The target is a STAS domain-containing protein from Thalassolituus.

Target sequence: MATTTSIECGERLSIDTVEKLYAAMERALLEGSDVELRAADIQYCDTAGLQLVLSLRQTLATTDNDIHWHDANDVLLSTAKHLGLVAALNLSSVQ

Starting minibinder sequence: SISEEVKKKLEEIKKILEEKIKKLEKNKGDEKGRKLYEFVKLLKEFLKILMKRFEEDKPSLFLFNLVKTQYDAVENDSFLFKFIKN

In silico complex, binder last:
């Protein structure tokens, strides 16, 4: 039975929330499971937020785990496209 | 060690960002220059957060990967230009 740890991205996936999200991601990494990122409420994201998620994905890969997006929205998708990070953030199959 | 590698990369990121900011301060008269300047300033603020985590916490693989990701983004100018492209 696969387990998944859920993290709520909130309204801002960005520099002003990156310390809070970092702490949540550290705790999630202790679970040894895939991580679900809940993205429905994102109203703003920037490169700091997306680099944090990219690091999470890279770290999960070392234990054969990955990230999965739940309710990724247009704000997230357009920012990732603009930065060239769609594939890197595992957003290619979200739609 | 992981701590030495993280410290070295943080110092390199700092140098690179300071150099980019200096160049961009002279060229921020148009919209693209201003956007790139604000983007590099955002990366410098993120660097302060990473340095704070490095000083307060035992370096972890997660922190190492985050610093490495920031370093790759800073060193690759094409990544920065994608941020300001329409």
């Amino acid at each position: 039975m696969a387990t998944t740890t859920s993290i709520e991205c909130g309204e801002r996936l960005s520099i002003d929330t990156v310390e809070k999200l970092y702490a949540a991601m550290e705790r999630a990494l202790l679970e040894g499971s895939d991580v679900e990122l809940r993205a429905a409420d994102i109203q703003y994201c920037d490169t700091a937020g997306l680099q944090l998620v990219l690091s999470l994905r890279q770290t999960l890969a070392t234990t054969d785990n990955d990230i999965h997006w739940h309710d990724a929205n247009d704000v997230l998708l357009s920012t990732a496209k603009h930065l060239g990070l769609v594939a890197a953030l595992n957003l290619s199959s979200v739609q | 060690s992981i701590s030495e590698e993280v410290k070295k990369k943080l110092e390199e990121i700092k140098k690179i960002l300071e150099e980019k900011i200096k160049k961009l301060e002279k060229n921020k008269g148009d919209e693209k220059g201003r956007k790139l300047y604000e983007f590099v300033k955002l990366l410098k603020e993120f660097l302060k957060i990473l340095m704070k985590r490095f000083e307060e916490d035992k370096p972890s693989l997660f922190l190492f990967n985050l610093v490495k990701t920031q370093y790759d983004a800073v060193e690759n100018d094409s990544f920065l230009f994608k941020f300001i492209k329409n």

All structures, and every gain or loss in binding, were computed rather than measured.

The first design made the binder edits S60L and K82T, and predicted binding heavily favored the starting sequence. S60, in a loop, had grazed target Y22, while K82 in helix 4 had grazed target H82 and L83. The variant had no reliable pose, and neither edit could be singled out. The starting sequence remained the working design.

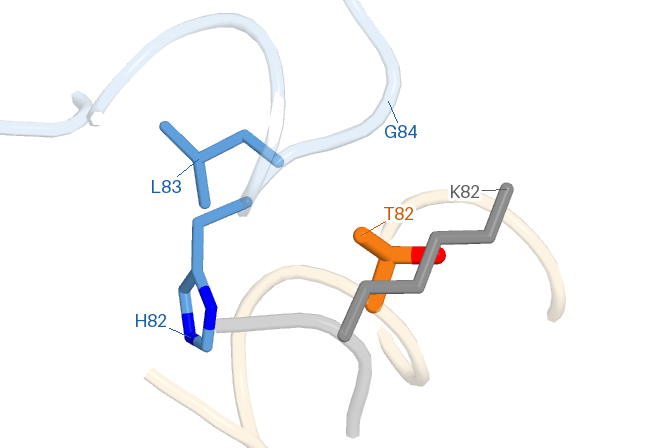
K82T is shown beside target H82, L83 and G84, with the old side chain gray, the new one orange and target residues blue. Dashes in these pictures mark polar contacts in a single prediction; the text follows the consensus of the predictions, so the two can differ.

Next came I49R, and predicted affinity worsened sharply. I49 in helix 2 had rested against target I15, V18 and E19. Arginine might have paired with the glutamate, but no convincing complex emerged, possibly because a charge suited the two hydrophobic neighbors poorly.

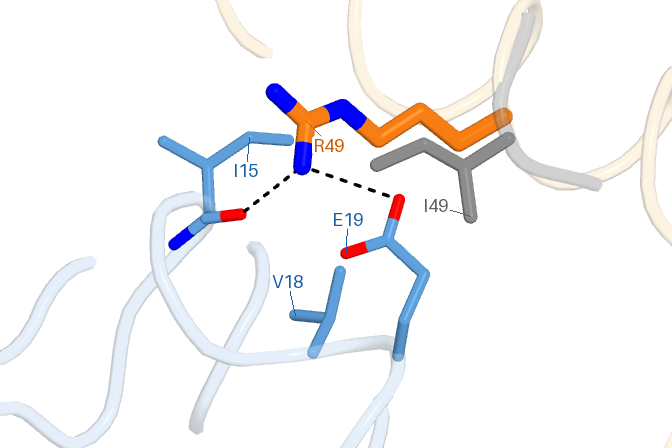
I49R is shown with target I15, V18 and E19.

Modelled binding by the F46M and L61E variant trailed far behind that of the working design. F46 in helix 2 had packed against target I15, V18, A48 and Q51, and L61 in helix 3 against target T59 and T62. The variant could not be placed with confidence. Either a flexible chain in place of the ring or a charge in place of the leucine could have been responsible.

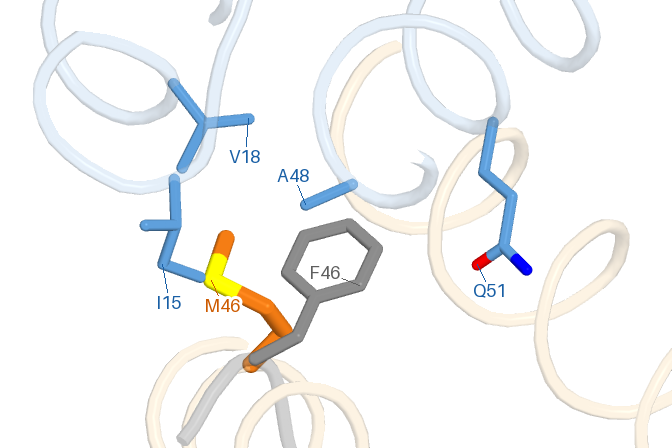
F46M is laid onto the earlier design's pose, beside target I15, V18, A48 and Q51.

Together, E45S and F46Y greatly reduced predicted affinity. E45 in helix 2 had only brushed target I15, whereas binder F46 had been well packed. That made the tyrosine the likelier cause, though there was no dependable pose to inspect.

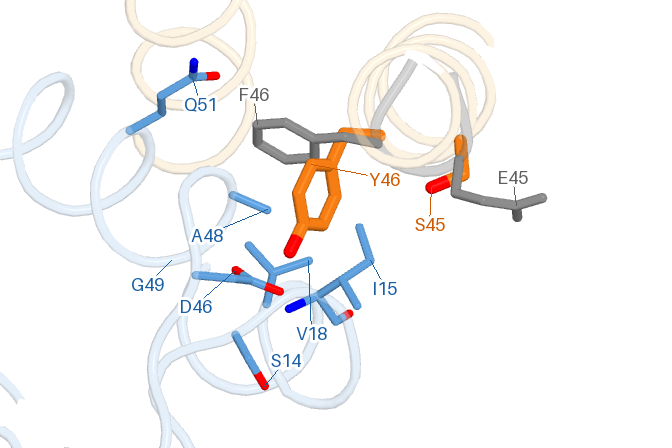
F46Y and E45S are laid onto the earlier design's pose, near target I15, V18, A48 and Q51.

The L43V and F83Y variant looked like a worse binder than the working design in the predictions. Shortening L43 in helix 2 removed its light contact with target T47 and Q51. In helix 4, Y83 lay against target L83 as the phenylalanine had, and binder N86 gained packing with target H82. These small shifts did not clearly explain the loss.

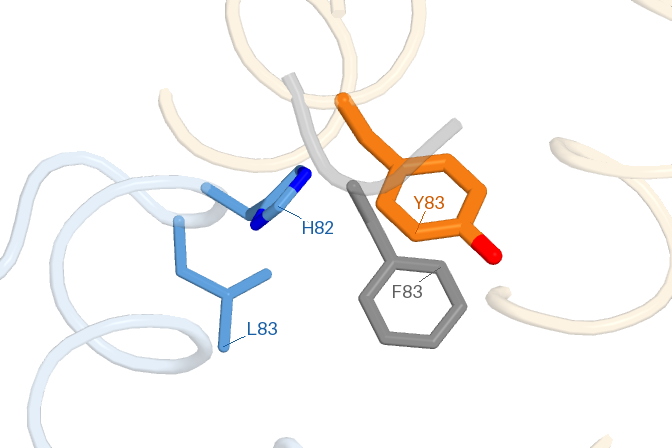
F83Y is shown with target H82 and L83.

In terms of predicted binding, F46Y alone was a large step backward. No trustworthy pose remained, although tyrosine adds only a hydroxyl. The site formed by target I15, V18, A48 and Q51 probably lacked either room or a hydrogen-bond partner for that group. This edit was enough to account for the earlier loss alongside E45S.

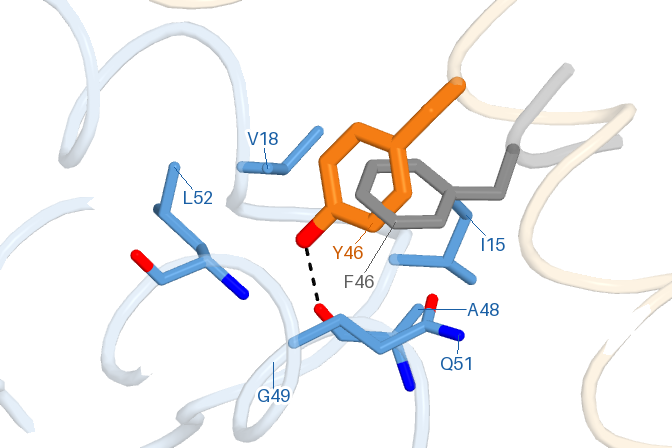
F46Y is shown among target I15, V18, A48, Q51 and L52.

I49Y with F79V, set against the working design, gave roughly a tie in computed binding. Y49 kept target V18 and E19 but traded I15 for Y22, while V79 in helix 4 lost the phenylalanine's faint contacts with target T47, Q51 and L83. Binder K52 also lost its salt bridge to target E19, and binder F46 and F62 drew away from target I15 and L52, respectively. The new aromatic contact may have offset these losses. Neither edit was kept.

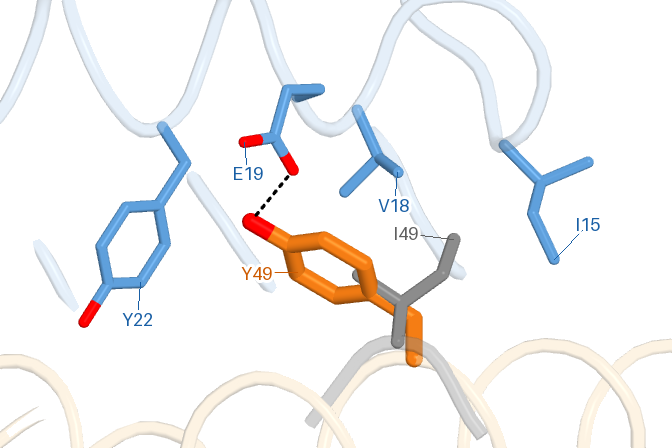
I49Y is shown with target I15, V18, E19 and Y22.

With F62I and F83Y, predicted affinity worsened greatly. F62 in helix 3 had nestled among target Y22, M25, E26, L29, L52, S55, L56 and T59, with a backbone hydrogen bond to S55, and binder F83 had met target L83. This variant had no reliable pose, whereas the earlier one containing F83Y had retained one. Suspicion therefore fell on isoleucine, whose branch close to the backbone may have fitted the pocket poorly.

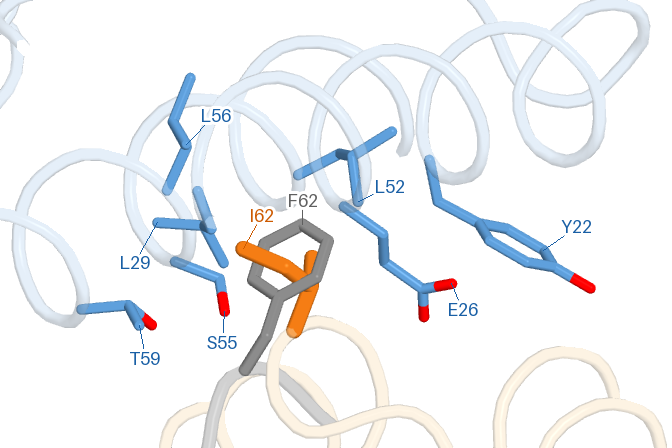
F62I is shown among target Y22, E26, L29, S55 and L56.

Predicted binding by the F46P and K52R variant fell far short of the working design's. Binder F46 had packed around target V18 and A48, and K52, also in helix 2, had formed a salt bridge with target E19. No credible complex was found. Arginine preserves the charge, whereas proline removes the aromatic ring and disrupts helices, making it the more plausible cause.

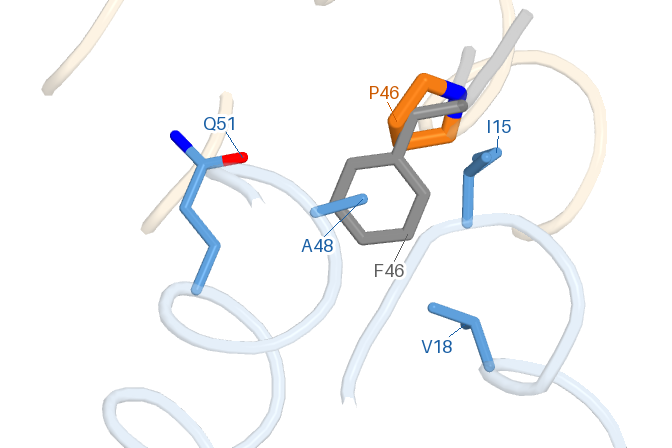
F46P is shown with target I15, V18, A48 and Q51.

The F62L and K82R edits enhanced predicted affinity. L62 still packed against target Y22, M25, E26, L29, S55 and L56, giving up L52 and T59, while R82 lightly touched target H82, L83 and G84. Binder S60 gained hydrogen bonds to target Y22 and E26, although binder R53 lost its salt bridge to E26 and binder L42 its packing with target T47. The smaller leucine may have let the neighboring loop settle closer, but neither edit was tested alone. Both entered the working design.

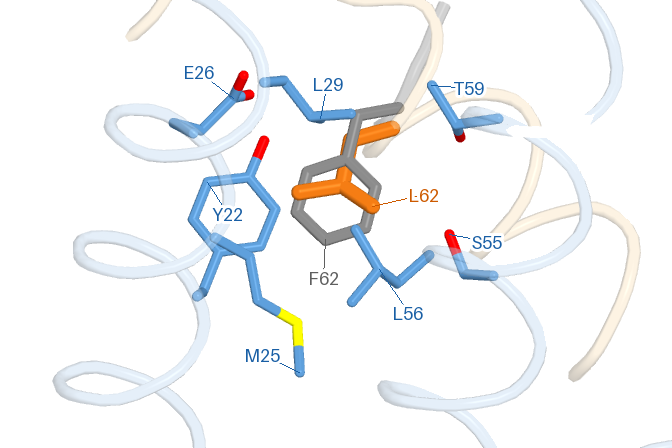
F62L is shown among target Y22, M25, E26, L29, S55 and L56.

The F46L variant was predicted to be a far worse binder than this new working design. F46 had been resting on target V18, A48 and Q51, and with leucine the binder could not be placed reliably. In this sequence, hydrophobic character alone apparently could not replace the ring.

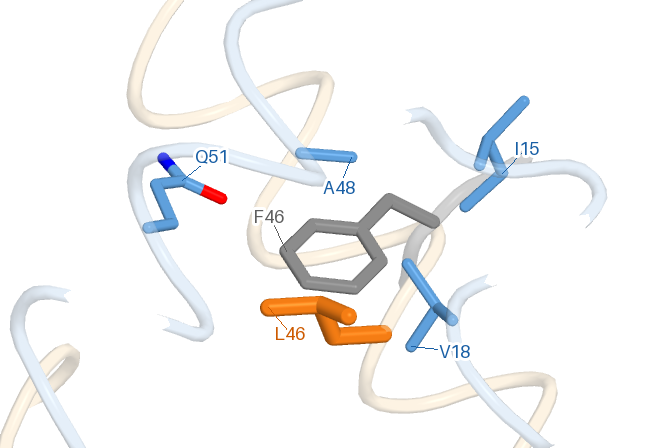
F46L is shown with target I15, V18, A48 and Q51.

For modelled binding, Q70S with R82Y was a step backward. Position 70 in helix 3 skimmed target Q51 before and after the edit. Y82 packed against target L83 in place of arginine's looser contacts with target H82, L83 and G84, and binder T69 gained a hydrogen bond to target Q51. The contacts offered no clear reason for the decline.

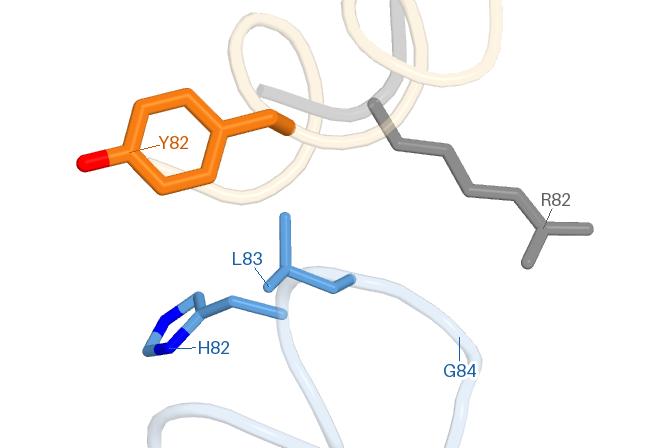
R82Y is shown with target H82, L83 and G84.

Between S60D and the working design, the predicted advantage lay strongly with the working design. The loop serine had hydrogen-bonded to target Y22 and E26. Aspartate kept the bond to Y22 but put a negative charge beside E26, so a favorable contact had probably become a repulsive one.

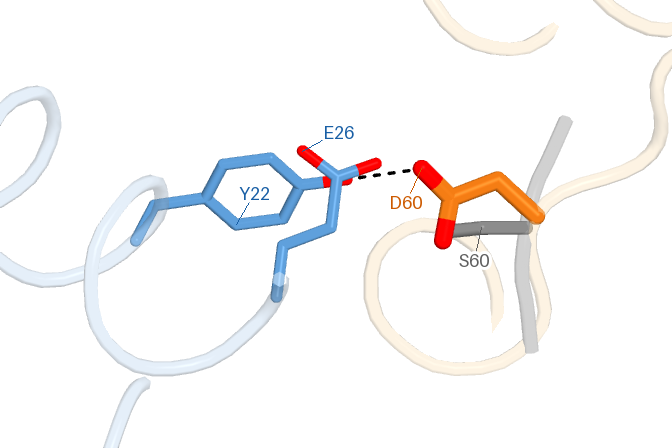
S60D is shown with target Y22 and E26.

The next design combined F46L with R53I, and predicted affinity improved. L46 packed against target I15 and A48, where the ring had met V18, A48 and Q51. Further along helix 2, R53 had only grazed target E19 and Y22, whereas I53 packed against Y22, as binder L63 now did too. Binder K52 gained packing with target E19. The costs included binder E56 approaching the like-charged E19, binder I49 leaving target V18, and lost backbone hydrogen bonds to target S55.

Because F46L alone had done so poorly in the same background, R53I accounted for the rescue, perhaps by strengthening the hydrophobic cluster around target Y22. An edit's value could thus depend on the residues accompanying it. Both edits were carried forward.

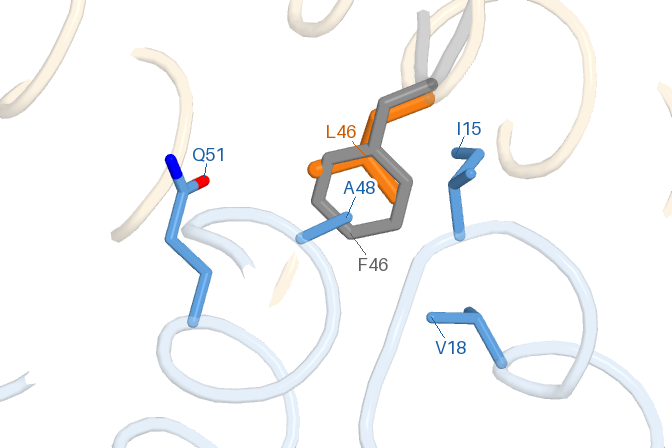
F46L is shown beside target I15, V18, A48 and Q51.

Computed binding by the L46D variant lagged far behind that of the working design. Aspartate kept contact with target A48 but lost I15, and binder E45 and L66 lost their packing with target I15 and Q51, respectively. Stripping water from a charge at this largely nonpolar site was probably costly.

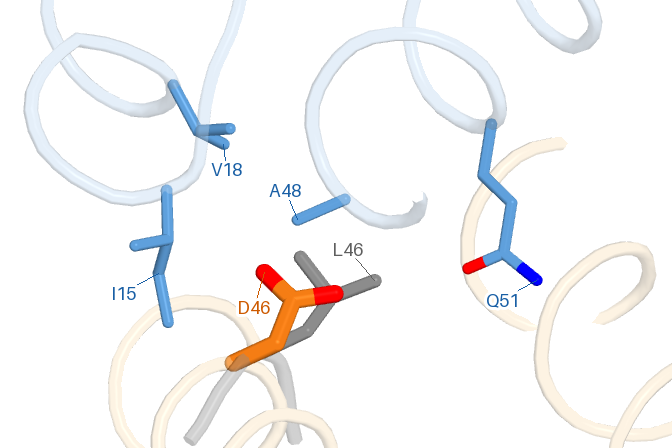
L46D is shown with target I15, V18, A48 and Q51.

The L46S edit reduced predicted affinity, though less severely. Serine scarcely reached target I15 and A48, where leucine had packed. Comparison with aspartate suggested that losing hydrophobic bulk carried one penalty and adding a charge another.

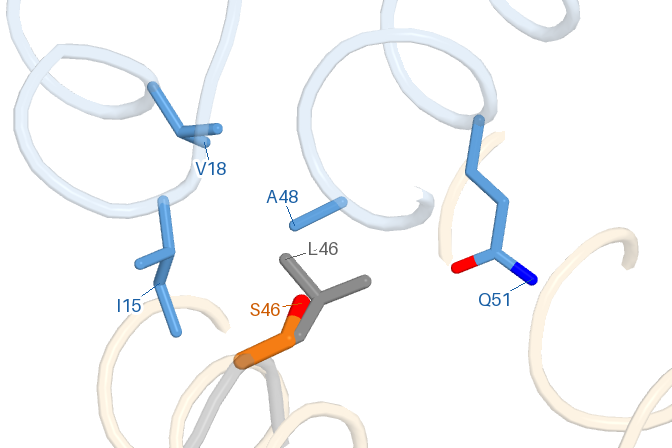
L46S is shown with target I15, V18, A48 and Q51.

In the predictions, the K52F and A73G variant looked like a much worse binder than the working design. K52 had both packed against target E19 and paired with its charge, while A73 in helix 3 had brushed target Q51. No dependable pose remained. Phenylalanine cannot form a salt bridge and glycine tends to loosen helices, so either could have contributed.

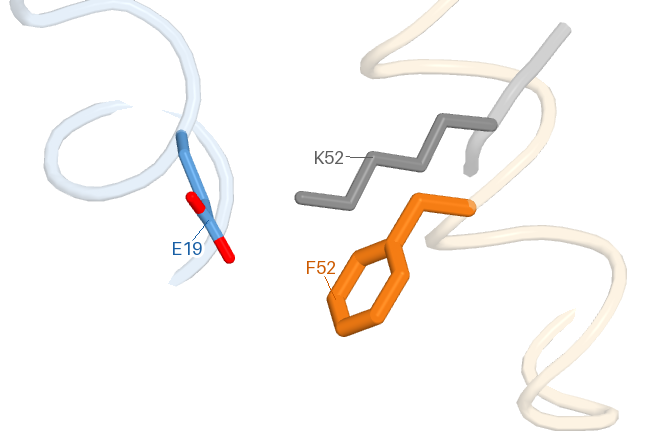
K52F is shown with target E19.

In terms of predicted binding, L43Q was an improvement. Leucine had made only glancing contact with target T47 and Q51, whereas glutamine hydrogen-bonded to Q51, and neighboring binder L42 gained packing with target A48. An amide can both donate and accept hydrogen bonds, which likely suited this polar spot. The edit joined the working design.

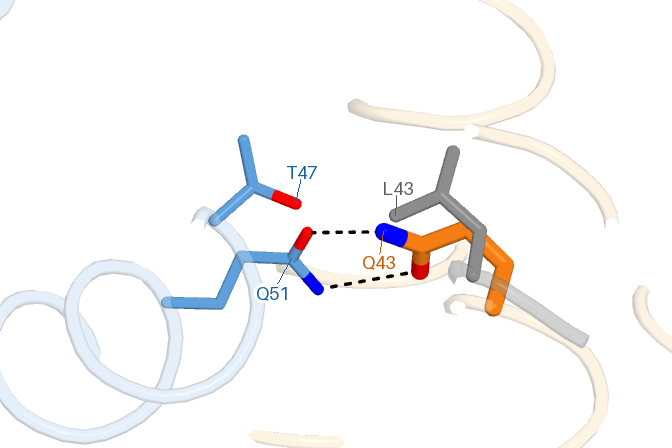
L43Q is shown with target T47 and Q51.

L42Q with L62F came out about level with the working design in predicted binding. Q42 in helix 2 kept target I15 and A48, lost T47, and hydrogen-bonded to D46 where leucine had packed against it. F62 regained target L52 and T59, but binder L46, L63 and L66 lost packing with target A48, Y22 and Q51, respectively. Gains and losses may have cancelled, and neither edit was kept.

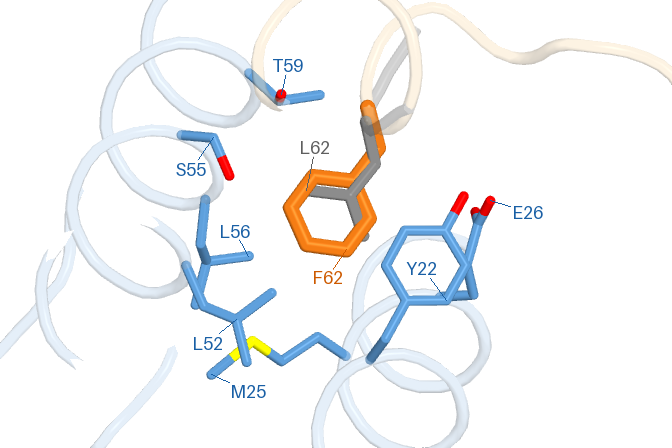
L62F is shown among target Y22, M25, L52, S55, L56 and T59.

The best design carried L43Q, F46L, R53I, F62L and K82R. It had a confidently modelled interface and was predicted to bind far better than the starting sequence.

Final sequence: SISEEVKKKLEEIKKILEEKIKKLEKNKGDEKGRKLYEFVKLQKELLKILMKIFEEDKPSLLLFNLVKTQYDAVENDSFLFRFIKN

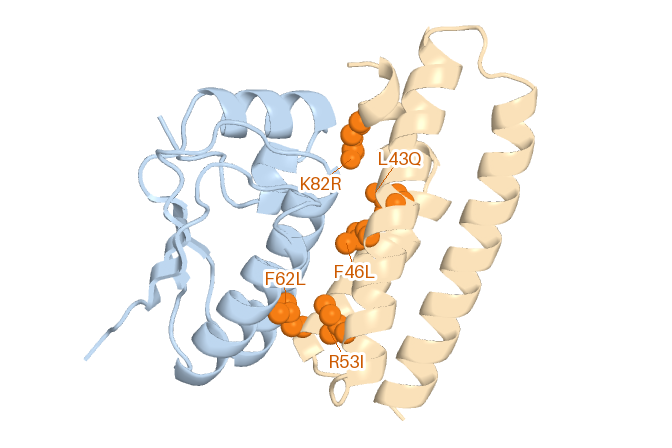
The whole final complex is shown with the target pale blue, the binder pale orange and the side chains that differ from the start as orange spheres.

Overall, the predictions favored a hydrophobic face on binder helices 2 and 3. Binder L42, L46 and I49 covered the patch around target I15 and A48, while binder I53, L62, L63 and L66 gathered around target Y22. Leucine or phenylalanine suited position 62. Position 46 called for a sizeable nonpolar side chain, either phenylalanine or, when accompanied by I53, leucine. Helix 4 added packing from F79, R82 and F83 along target L83 to L85.

Around this face, the predictions favored matched polar partners: binder Q43 for target Q51, binder S60 for target Y22 and E26, and binder K52 for target E19. Binder N65 and T69 hydrogen-bonded to target T59 and Q58, respectively, but were never varied. The clearest things to avoid were tyrosine, serine or aspartate at binder position 46, arginine at 49, and a negative charge at 60. Proline or methionine at 46, isoleucine at 62 and phenylalanine at 52 were also disfavored, though each was seen only alongside another edit.